# Side-chain changes in a minibinder directed at a Cardinium RepL-domain protein

The starting design was a 63-residue minibinder that laid two helices against its target, a plasmid replication protein RepL domain-containing protein from unclassified Candidatus Cardinium.

Target sequence: MRDFKEHAASPFLEKHVKEFDIPTVMLNLSKSSQKFIKYMLNRNLFSEEKMLIDIDDFLSVSGYKTKTSVFRILKELCQKDILARTKYRCIYWVNSGLIDKSLDK

Starting binder sequence: QKEKKLKKLKKEYKKAKKKAKKKAKKLKKKGGGSSAVRAKIKKKGRRIMRKILLHIFDVFFPN

Structure prediction before any mutation:
């Protein structure tokens, strides 16, 4: 089964998303994925259900030089249930449970 | 060293989260039960949590 299964609707809205052990997840992410999460937080992208990624903007801010680095990050974040793929290459479902559910429960 | 960093990170995260939960509970009590008020409280809670995560990233994961 592919790690990047395409989702027609957010898999994070259909299921009760468990609160992540955020400290452990943060330490187990690659440095590049940590940078991308920080980028998402700075752009307030966790408050949206879906994200259109601006690859060139992230490359500019991060100093990474290739789009391949960005898609590798996106794959890792999908494997960790932070993002999920749509049928569109640069659009991802966002697990807002990192923000929403950590304060509600 | 990594285990020590994880313990410190968990402590700081729990502290910040507990403080944010207190603020969120106070807002819910003052705001009552209308859907517009609940949406405003949820938006503010998201804003608080975003700031906590950014602070944690700046302290424990610089660069």
């Amino acid at each position: 089964m592919r790690d990047f299964k395409e989702h027609a609707a957010s898999p994070f809205l259909e299921k009760h998303v468990k609160e992540f052990d955020i400290p452990t997840v943060m330490l187990n992410l690659s440095k590049s994925s940590q940078k991308f999460i920080k980028y998402m937080l700075n752009r307030n992208l966790f408050s949206e259900e879906k994200m259109l990624i601006d690859i060139d903007d992230f490359l500019s801010v991060s100093g990474y030089k290739t789009k391949t680095s960005v898609f590798r990050i996106l794959k890792e974040l999908c494997q960790k249930d932070i993002l999920a793929r749509t049928k569109y290459r640069c659009i991802y479902w966002v697990n807002s449970g990192l923000i929403d559910k950590s304060l509600d429960k | 060293q990594k285990e020590k960093k994880l313990k410190k990170l968990k402590k700081e995260y729990k502290k910040a989260k507990k403080k944010a939960k207190k603020k969120a509970k106070k807002l819910k009590k003052k705001g009552g039960g209308s859907s517009a008020v609940r949406a405003k409280i949820k938006k503010k809670g998201r804003r608080i949590m975003r700031k906590i995560l950014l602070h944690i990233f700046d302290v424990f994961f610089p660069n």

All structures and binding outcomes described here were computed predictions, and none was measured experimentally.

On the binder's first helix, Lys5, Leu6, Leu9, Lys10 and Tyr13 covered a largely nonpolar target patch around Ile22, Pro23 and Leu27. On the second, Leu53, Leu54, Phe57 and Phe61 lay along a surface that included target Met26, Lys38 and Leu41. Binder Arg46 and Asp58 formed salt bridges with target Asp100 and Lys38, respectively. Each variant was made from, and compared with, the best design so far, termed the template.

## 1. K17F

With K17F, predicted binding stayed about level with the template. Lys17, in the binder's first helix, had formed a salt bridge with target Glu19 and rested against Ser102. Phenylalanine exchanged these for contacts with target Lys101 and Leu103, while binder Lys2 gained contact with target Leu27. Gains and losses apparently balanced, and the change was not retained.

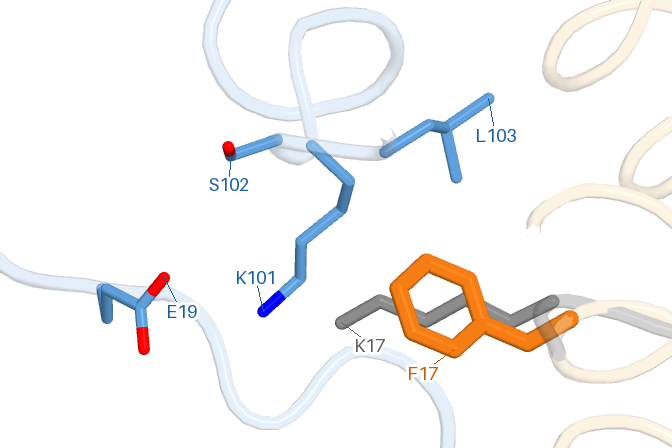
K17F, with the old side chain in gray, the new one in orange, and target Glu19, Lys101, Ser102 and Leu103 in blue. The close-ups each come from a single predicted structure, whose polar contacts are dashed; some don't hold up in repeat predictions, and the text doesn't count them.

## 2. K17L

For K17L, the computed verdict on binding was favorable. Leucine gave up the salt bridge to target Glu19 and only grazed Leu103, so direct contacts did not explain the gain. An uncharged, helix-favoring residue smaller than phenylalanine may have suited this lysine-rich helix. The variant became the template.

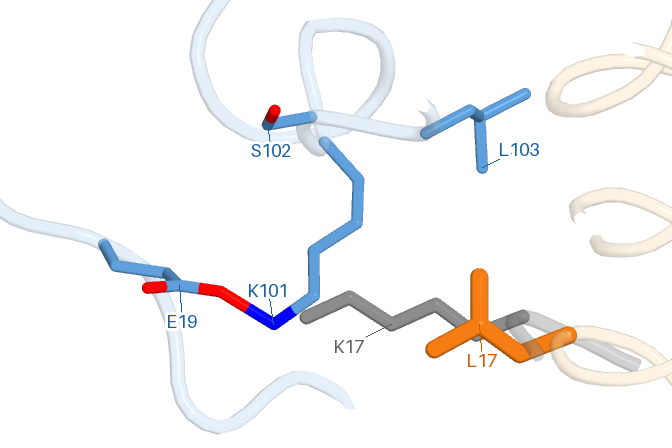
K17L beside target Glu19, Lys101, Ser102 and Leu103.

## 3. Y13F

Upon Y13F, the complex was predicted to form far less readily. Without its hydroxyl, the ring still met target Ile22 and Pro23. Elsewhere, binder Ala20 and Ala24 lost target Leu103, and binder Leu53 lost target Leu98, although new contacts included a salt bridge from binder Lys10 to target Asp21. The hydroxyl may therefore have influenced how the helices were seated. Tyr13 was kept.

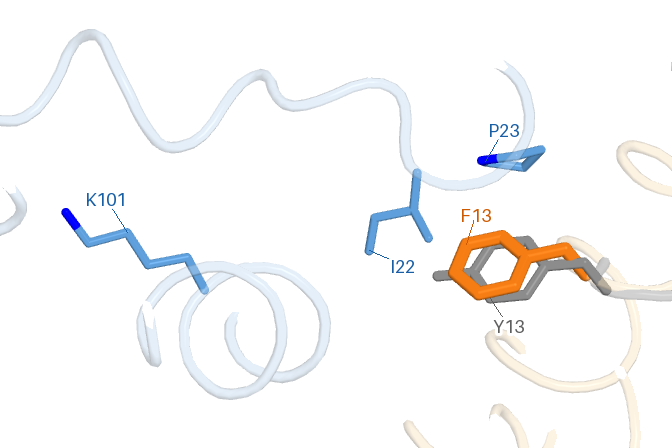
Y13F with target Ile22, Pro23 and Lys101.

## 4. K2R, K7R and F57L

Against the template, the variant carrying K2R, K7R and F57L was predicted to bind more strongly. Binder Arg2 kept the lysine's contact with target Leu27 and added a hydrogen bond to Asn28, whereas position 7 had no stable partner before or after. In the second helix, Leu57 retained target Met26, Ile37 and Lys38 but no longer reached Ile22 or Leu41. The new hydrogen bond or an easier fit for the smaller side chain could have helped, but neither was isolated here. All three changes were carried forward.

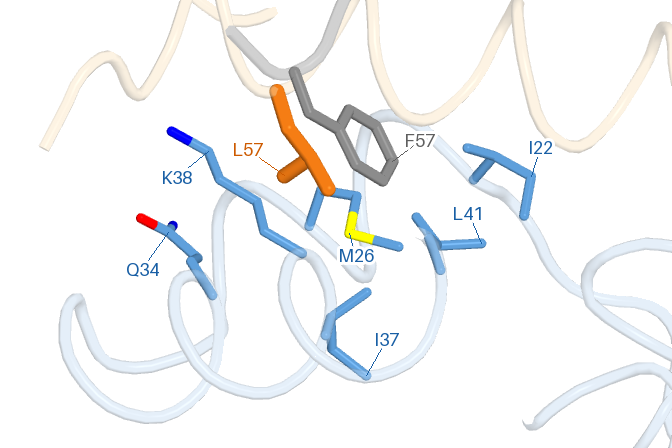
F57L among target Ile22, Met26, Ile37, Lys38 and Leu41.

## 5. K10V, L54W and P62E

In the case of K10V, L54W and P62E together, predicted binding suffered severely. In the template, Lys10 had touched target Pro23, Leu54 had lain against target Leu41, and Pro62 had brushed target Lys38. The variant could not be placed reliably on the target, leaving its contacts unknown. Crowding by the bulky tryptophan was plausible, but no single change could be blamed, and none was kept.

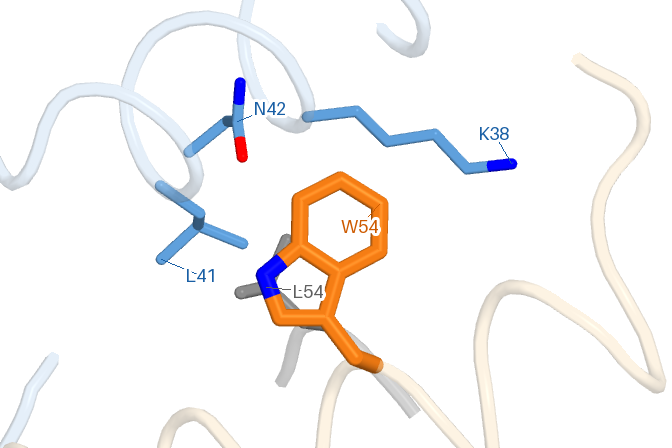
L54W near target Lys38, Leu41 and Asn42.

## 6. L9M, K21R and P62L

With L9M, K21R and P62L, modelled binding remained essentially unchanged. Binder Met9 met target Pro23 as leucine had, and Arg21 kept target Leu103 while adding a hydrogen bond to the Ser102 backbone. In the binder's terminal loop, Leu62 reached target Lys31, Gln34, Lys35 and Lys38. However, binder Lys5 lost target Leu27, and binder Leu57 lost target Ile37. The added contacts brought no net benefit, so the template stood.

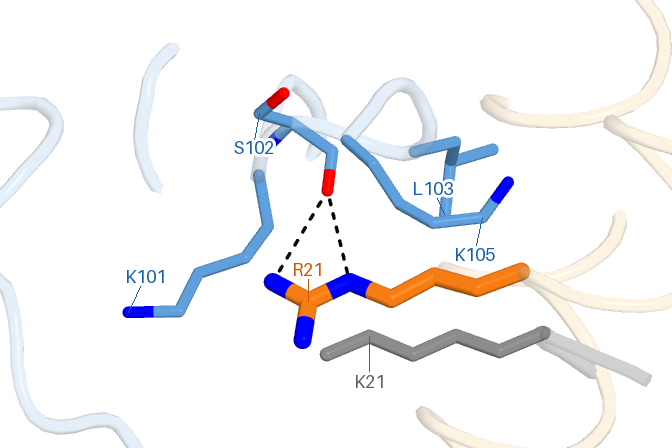
K21R with target Lys101, Ser102, Leu103 and Lys105.

## 7. F61L

For F61L, the binding prediction was unfavorable. At the end of the second helix, Phe61 had covered target Met26, Leu27 and Gln34 and made a backbone hydrogen bond to Lys38. Leucine instead lay against target Lys31, Gln34 and Lys35. Binder Ile56 and Phe60 picked up target Met26 and Leu27, respectively, but apparently could not substitute for the original ring on this nonpolar patch. Phe61 was retained.

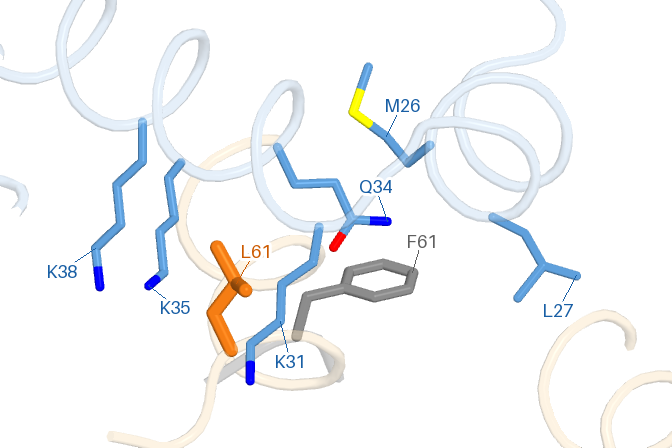
F61L among target Met26, Leu27, Lys31, Gln34, Lys35 and Lys38.

## 8. L17R

Upon L17R, the modelled complex formed much less readily. Where leucine had only skimmed target Leu103, arginine contacted Lys101 and hydrogen-bonded to the Ser102 backbone, while binder Met49 lost its own contact with target Lys101. Placing a long cationic side chain beside that lysine may have cost more than the hydrogen bond returned. The change was discarded.

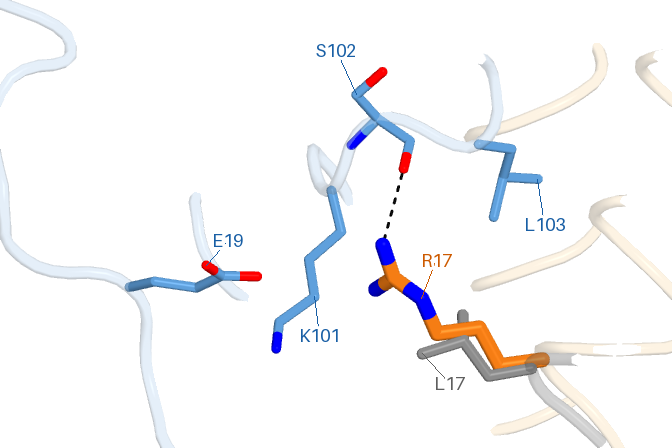
L17R beside target Glu19, Lys101, Ser102 and Leu103.

## 9. P62D

The P62D variant and the template were roughly equivalent in predicted binding. This loop position traded a glancing contact with target Lys38 for one with Lys31, and binder Leu57 lost target Ile37. Despite the nearby lysines, aspartate formed no salt bridge, which may explain why its charge brought no advantage. The template was unchanged.

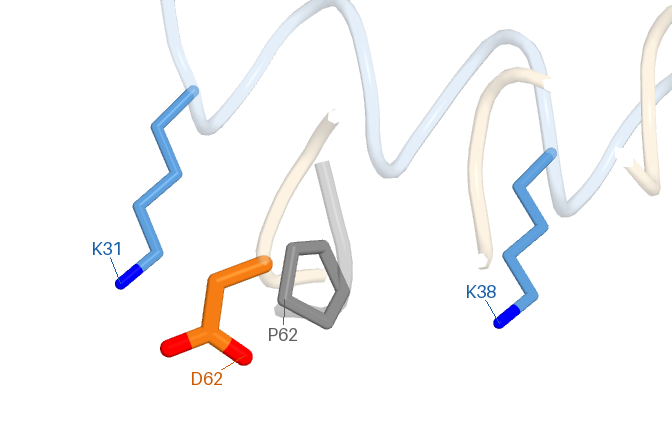
P62D near target Lys31 and Lys38.

## 10. L57Y

As for L57Y, computed binding suffered greatly. Leu57 had fitted against target Met26, Ile37 and Lys38, but with tyrosine no dependable arrangement of the complex emerged. Since phenylalanine had been accommodated here earlier, an aromatic ring alone seemed an insufficient explanation; the added length and polarity of the hydroxyl may have been unsuited to this site. Leu57 stayed.

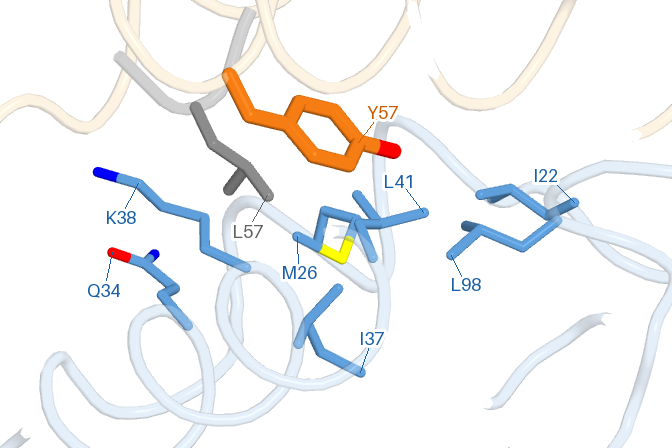
L57Y among target Ile22, Met26, Ile37, Lys38, Leu41 and Leu98.

## 11. R2G

With R2G, predicted binding deteriorated relative to the template. Glycine lost the hydrogen bond to target Asn28 and kept only a trace of the contact with Leu27. Its flexibility may also have frayed the start of the first helix. Arg2 was retained, although this comparison did not establish its advantage over the original lysine.

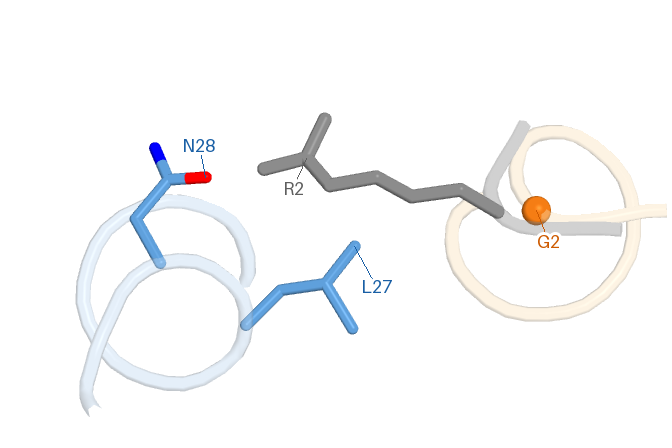
R2G with target Leu27 and Asn28.

## 12. K5P

The computed verdict on K5P was unfavorable for binding. Lys5 had leaned on target Leu27, whereas proline made no lasting contact with the target. Lacking a backbone amide hydrogen, proline probably also disturbed the first helix. A new contact between binder Asn63 and target Lys35 did not compensate, and the change was dropped.

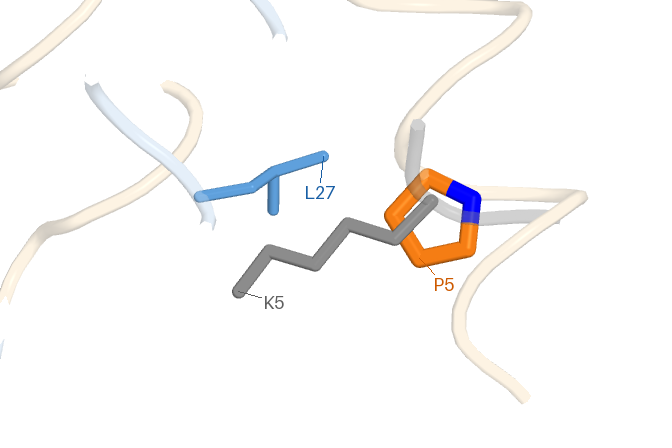
K5P beside target Leu27.

## 13. P62L

Upon P62L alone, the complex was predicted to form more readily. Proline had scarcely reached target Lys38, but leucine settled against Lys31, Gln34, Lys35 and Lys38, although binder Leu57 lost target Ile37. Lysine side chains have long hydrocarbon stems, which plausibly offered leucine a surface that aspartate could not use. This variant became the template.

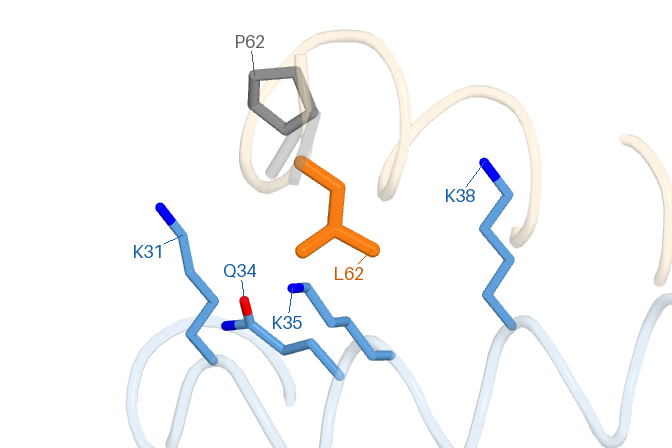
P62L among target Lys31, Gln34, Lys35 and Lys38.

## 14. K21R

Set against the new template, K21R was about equivalent in modelled binding. Arginine preserved the contact with target Leu103 and again hydrogen-bonded to the Ser102 backbone, a bond that may merely have replaced one with water. The change was not adopted. Its neutrality hinted that L9M, alone or in combination, had offset the benefit of P62L in variant 6.

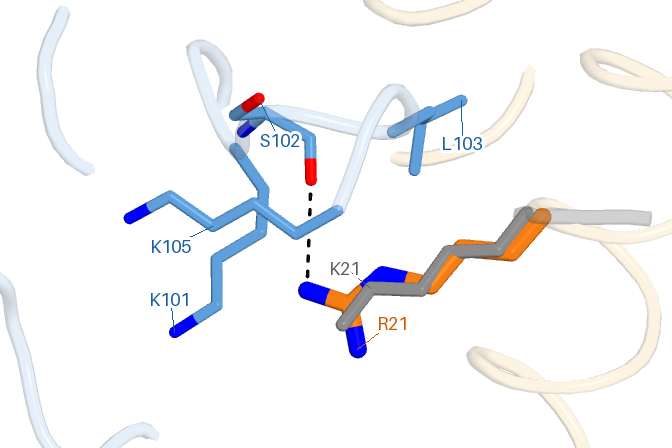
K21R near target Lys101, Ser102, Leu103 and Lys105.

## 15. L17R

When L17R was made on the template containing Leu62, predicted binding suffered. Arginine again replaced a faint contact with target Leu103 by packing against Lys101 and bonding to the Ser102 backbone. This time binder Leu57 lost target Met26. The penalty was smaller than in variant 8, but again suggested that arginine was poorly suited beside the target's lysine. Leu17 was kept.

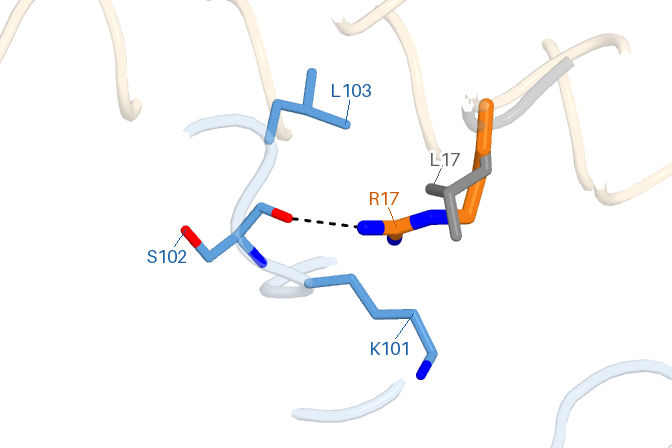
L17R with target Lys101, Ser102 and Leu103.

## 16. Y13F, L17R and H55Y

With Y13F, L17R and H55Y, computed binding deteriorated sharply. Phe13 kept the tyrosine's contacts with target Ile22 and Pro23, and position 55 had no stable partner as either residue. Arg17 formed a salt bridge with target Glu19 and a hydrogen bond to the Ser102 backbone. Binder Arg50 gained target Asn44, but binder Met49 and Leu57 lost target Lys101 and Met26, respectively. Y13F and L17R had each been unfavorable alone and probably contributed, while the effect of H55Y remained unresolved. The template stood.

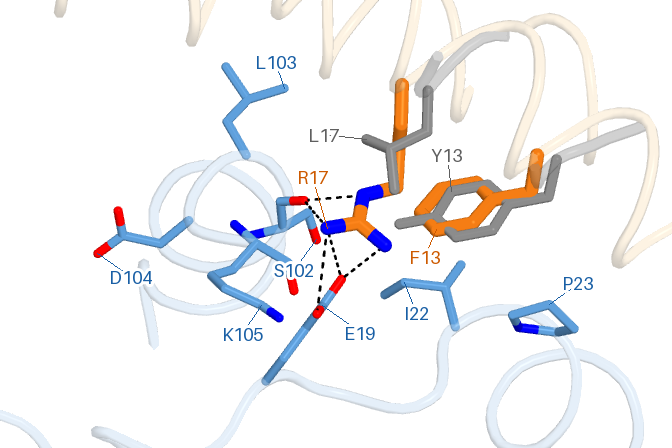
Y13F and L17R with target Glu19, Ile22, Pro23, Ser102 and Leu103.

## 17. Y13F, K44V and L53M

For Y13F, K44V and L53M, the predicted effect on binding was unfavorable. Phe13 still met target Ile22 and Pro23, Met53 reproduced the leucine's contacts with target Ile22, Leu41 and Leu98, and position 44 made no consistent contact before or after. The contacts thus offered no explanation. Y13F was a suspect from its earlier result, but the changes were not separated here, and none was retained.

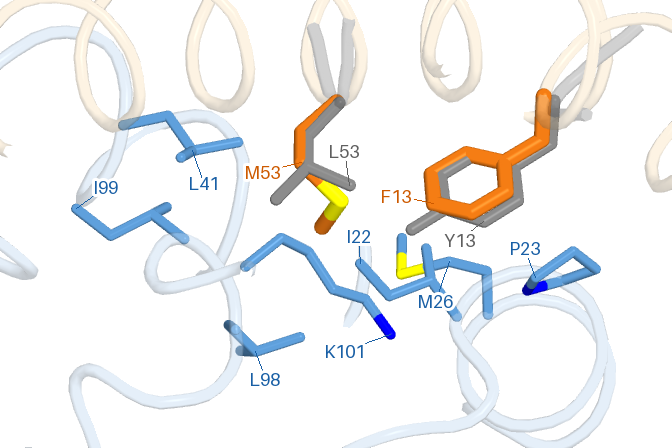
L53M and Y13F with target Ile22, Pro23, Leu41 and Leu98.

## The resulting design and what the target favored

The best design was variant 13, which carried K2R, K7R, K17L, F57L and P62L. It was predicted to bind far better than the starting design, and its interface was modelled with confidence.

Final binder sequence: QREKKLRKLKKEYKKALKKAKKKAKKLKKKGGGSSAVRAKIKKKGRRIMRKILLHILDVFFLN

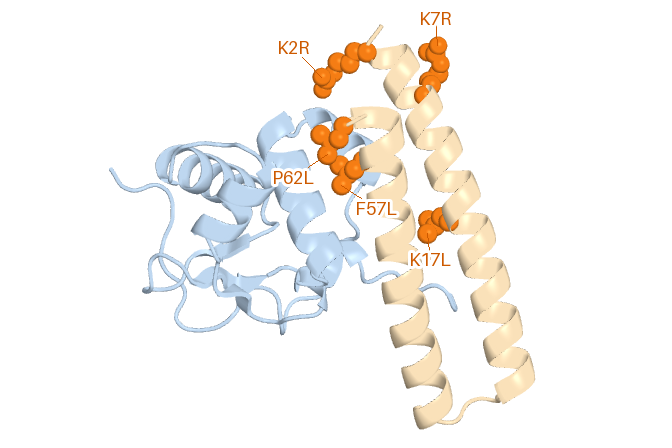
The final complex, with the target in pale blue, the binder in pale orange and side chains that differ from the start as orange spheres.

The predictions favored a mainly nonpolar interface carried by both helices. On the first, Leu6, Leu9 and Tyr13 covered the target patch of Ile22, Pro23 and Leu27, with tyrosine preferred to phenylalanine, while Ala20, Lys21 and Ala24 met target Leu103. On the second, leucines at 53, 54 and 57 spanned the surface around target Met26, Lys38 and Leu41, and position 61 did better with an aromatic ring against target Met26 and Leu27. Leucine was the best residue tried both at 62, among the target's lysines, and at 17, where it made little contact.

Polar contacts bordered this surface. Binder Arg2 hydrogen-bonded to target Asn28 and outperformed glycine. Binder Arg46 and Asp58 paired with target Asp100 and Lys38, and binder Arg50 bonded to the backbone of target Leu41, although these three positions were never varied.

The predictions disfavored glycine at 2, proline at 5, phenylalanine at 13, arginine at 17, tyrosine at 57 and leucine at 61, as well as K10V, L54W and P62E in combination. Extra hydrogen bonds to the backbone of target Ser102 never accompanied an improvement. The computed preference was for well-fitted nonpolar side chains on intact helices, with the bordering polar contacts preserved.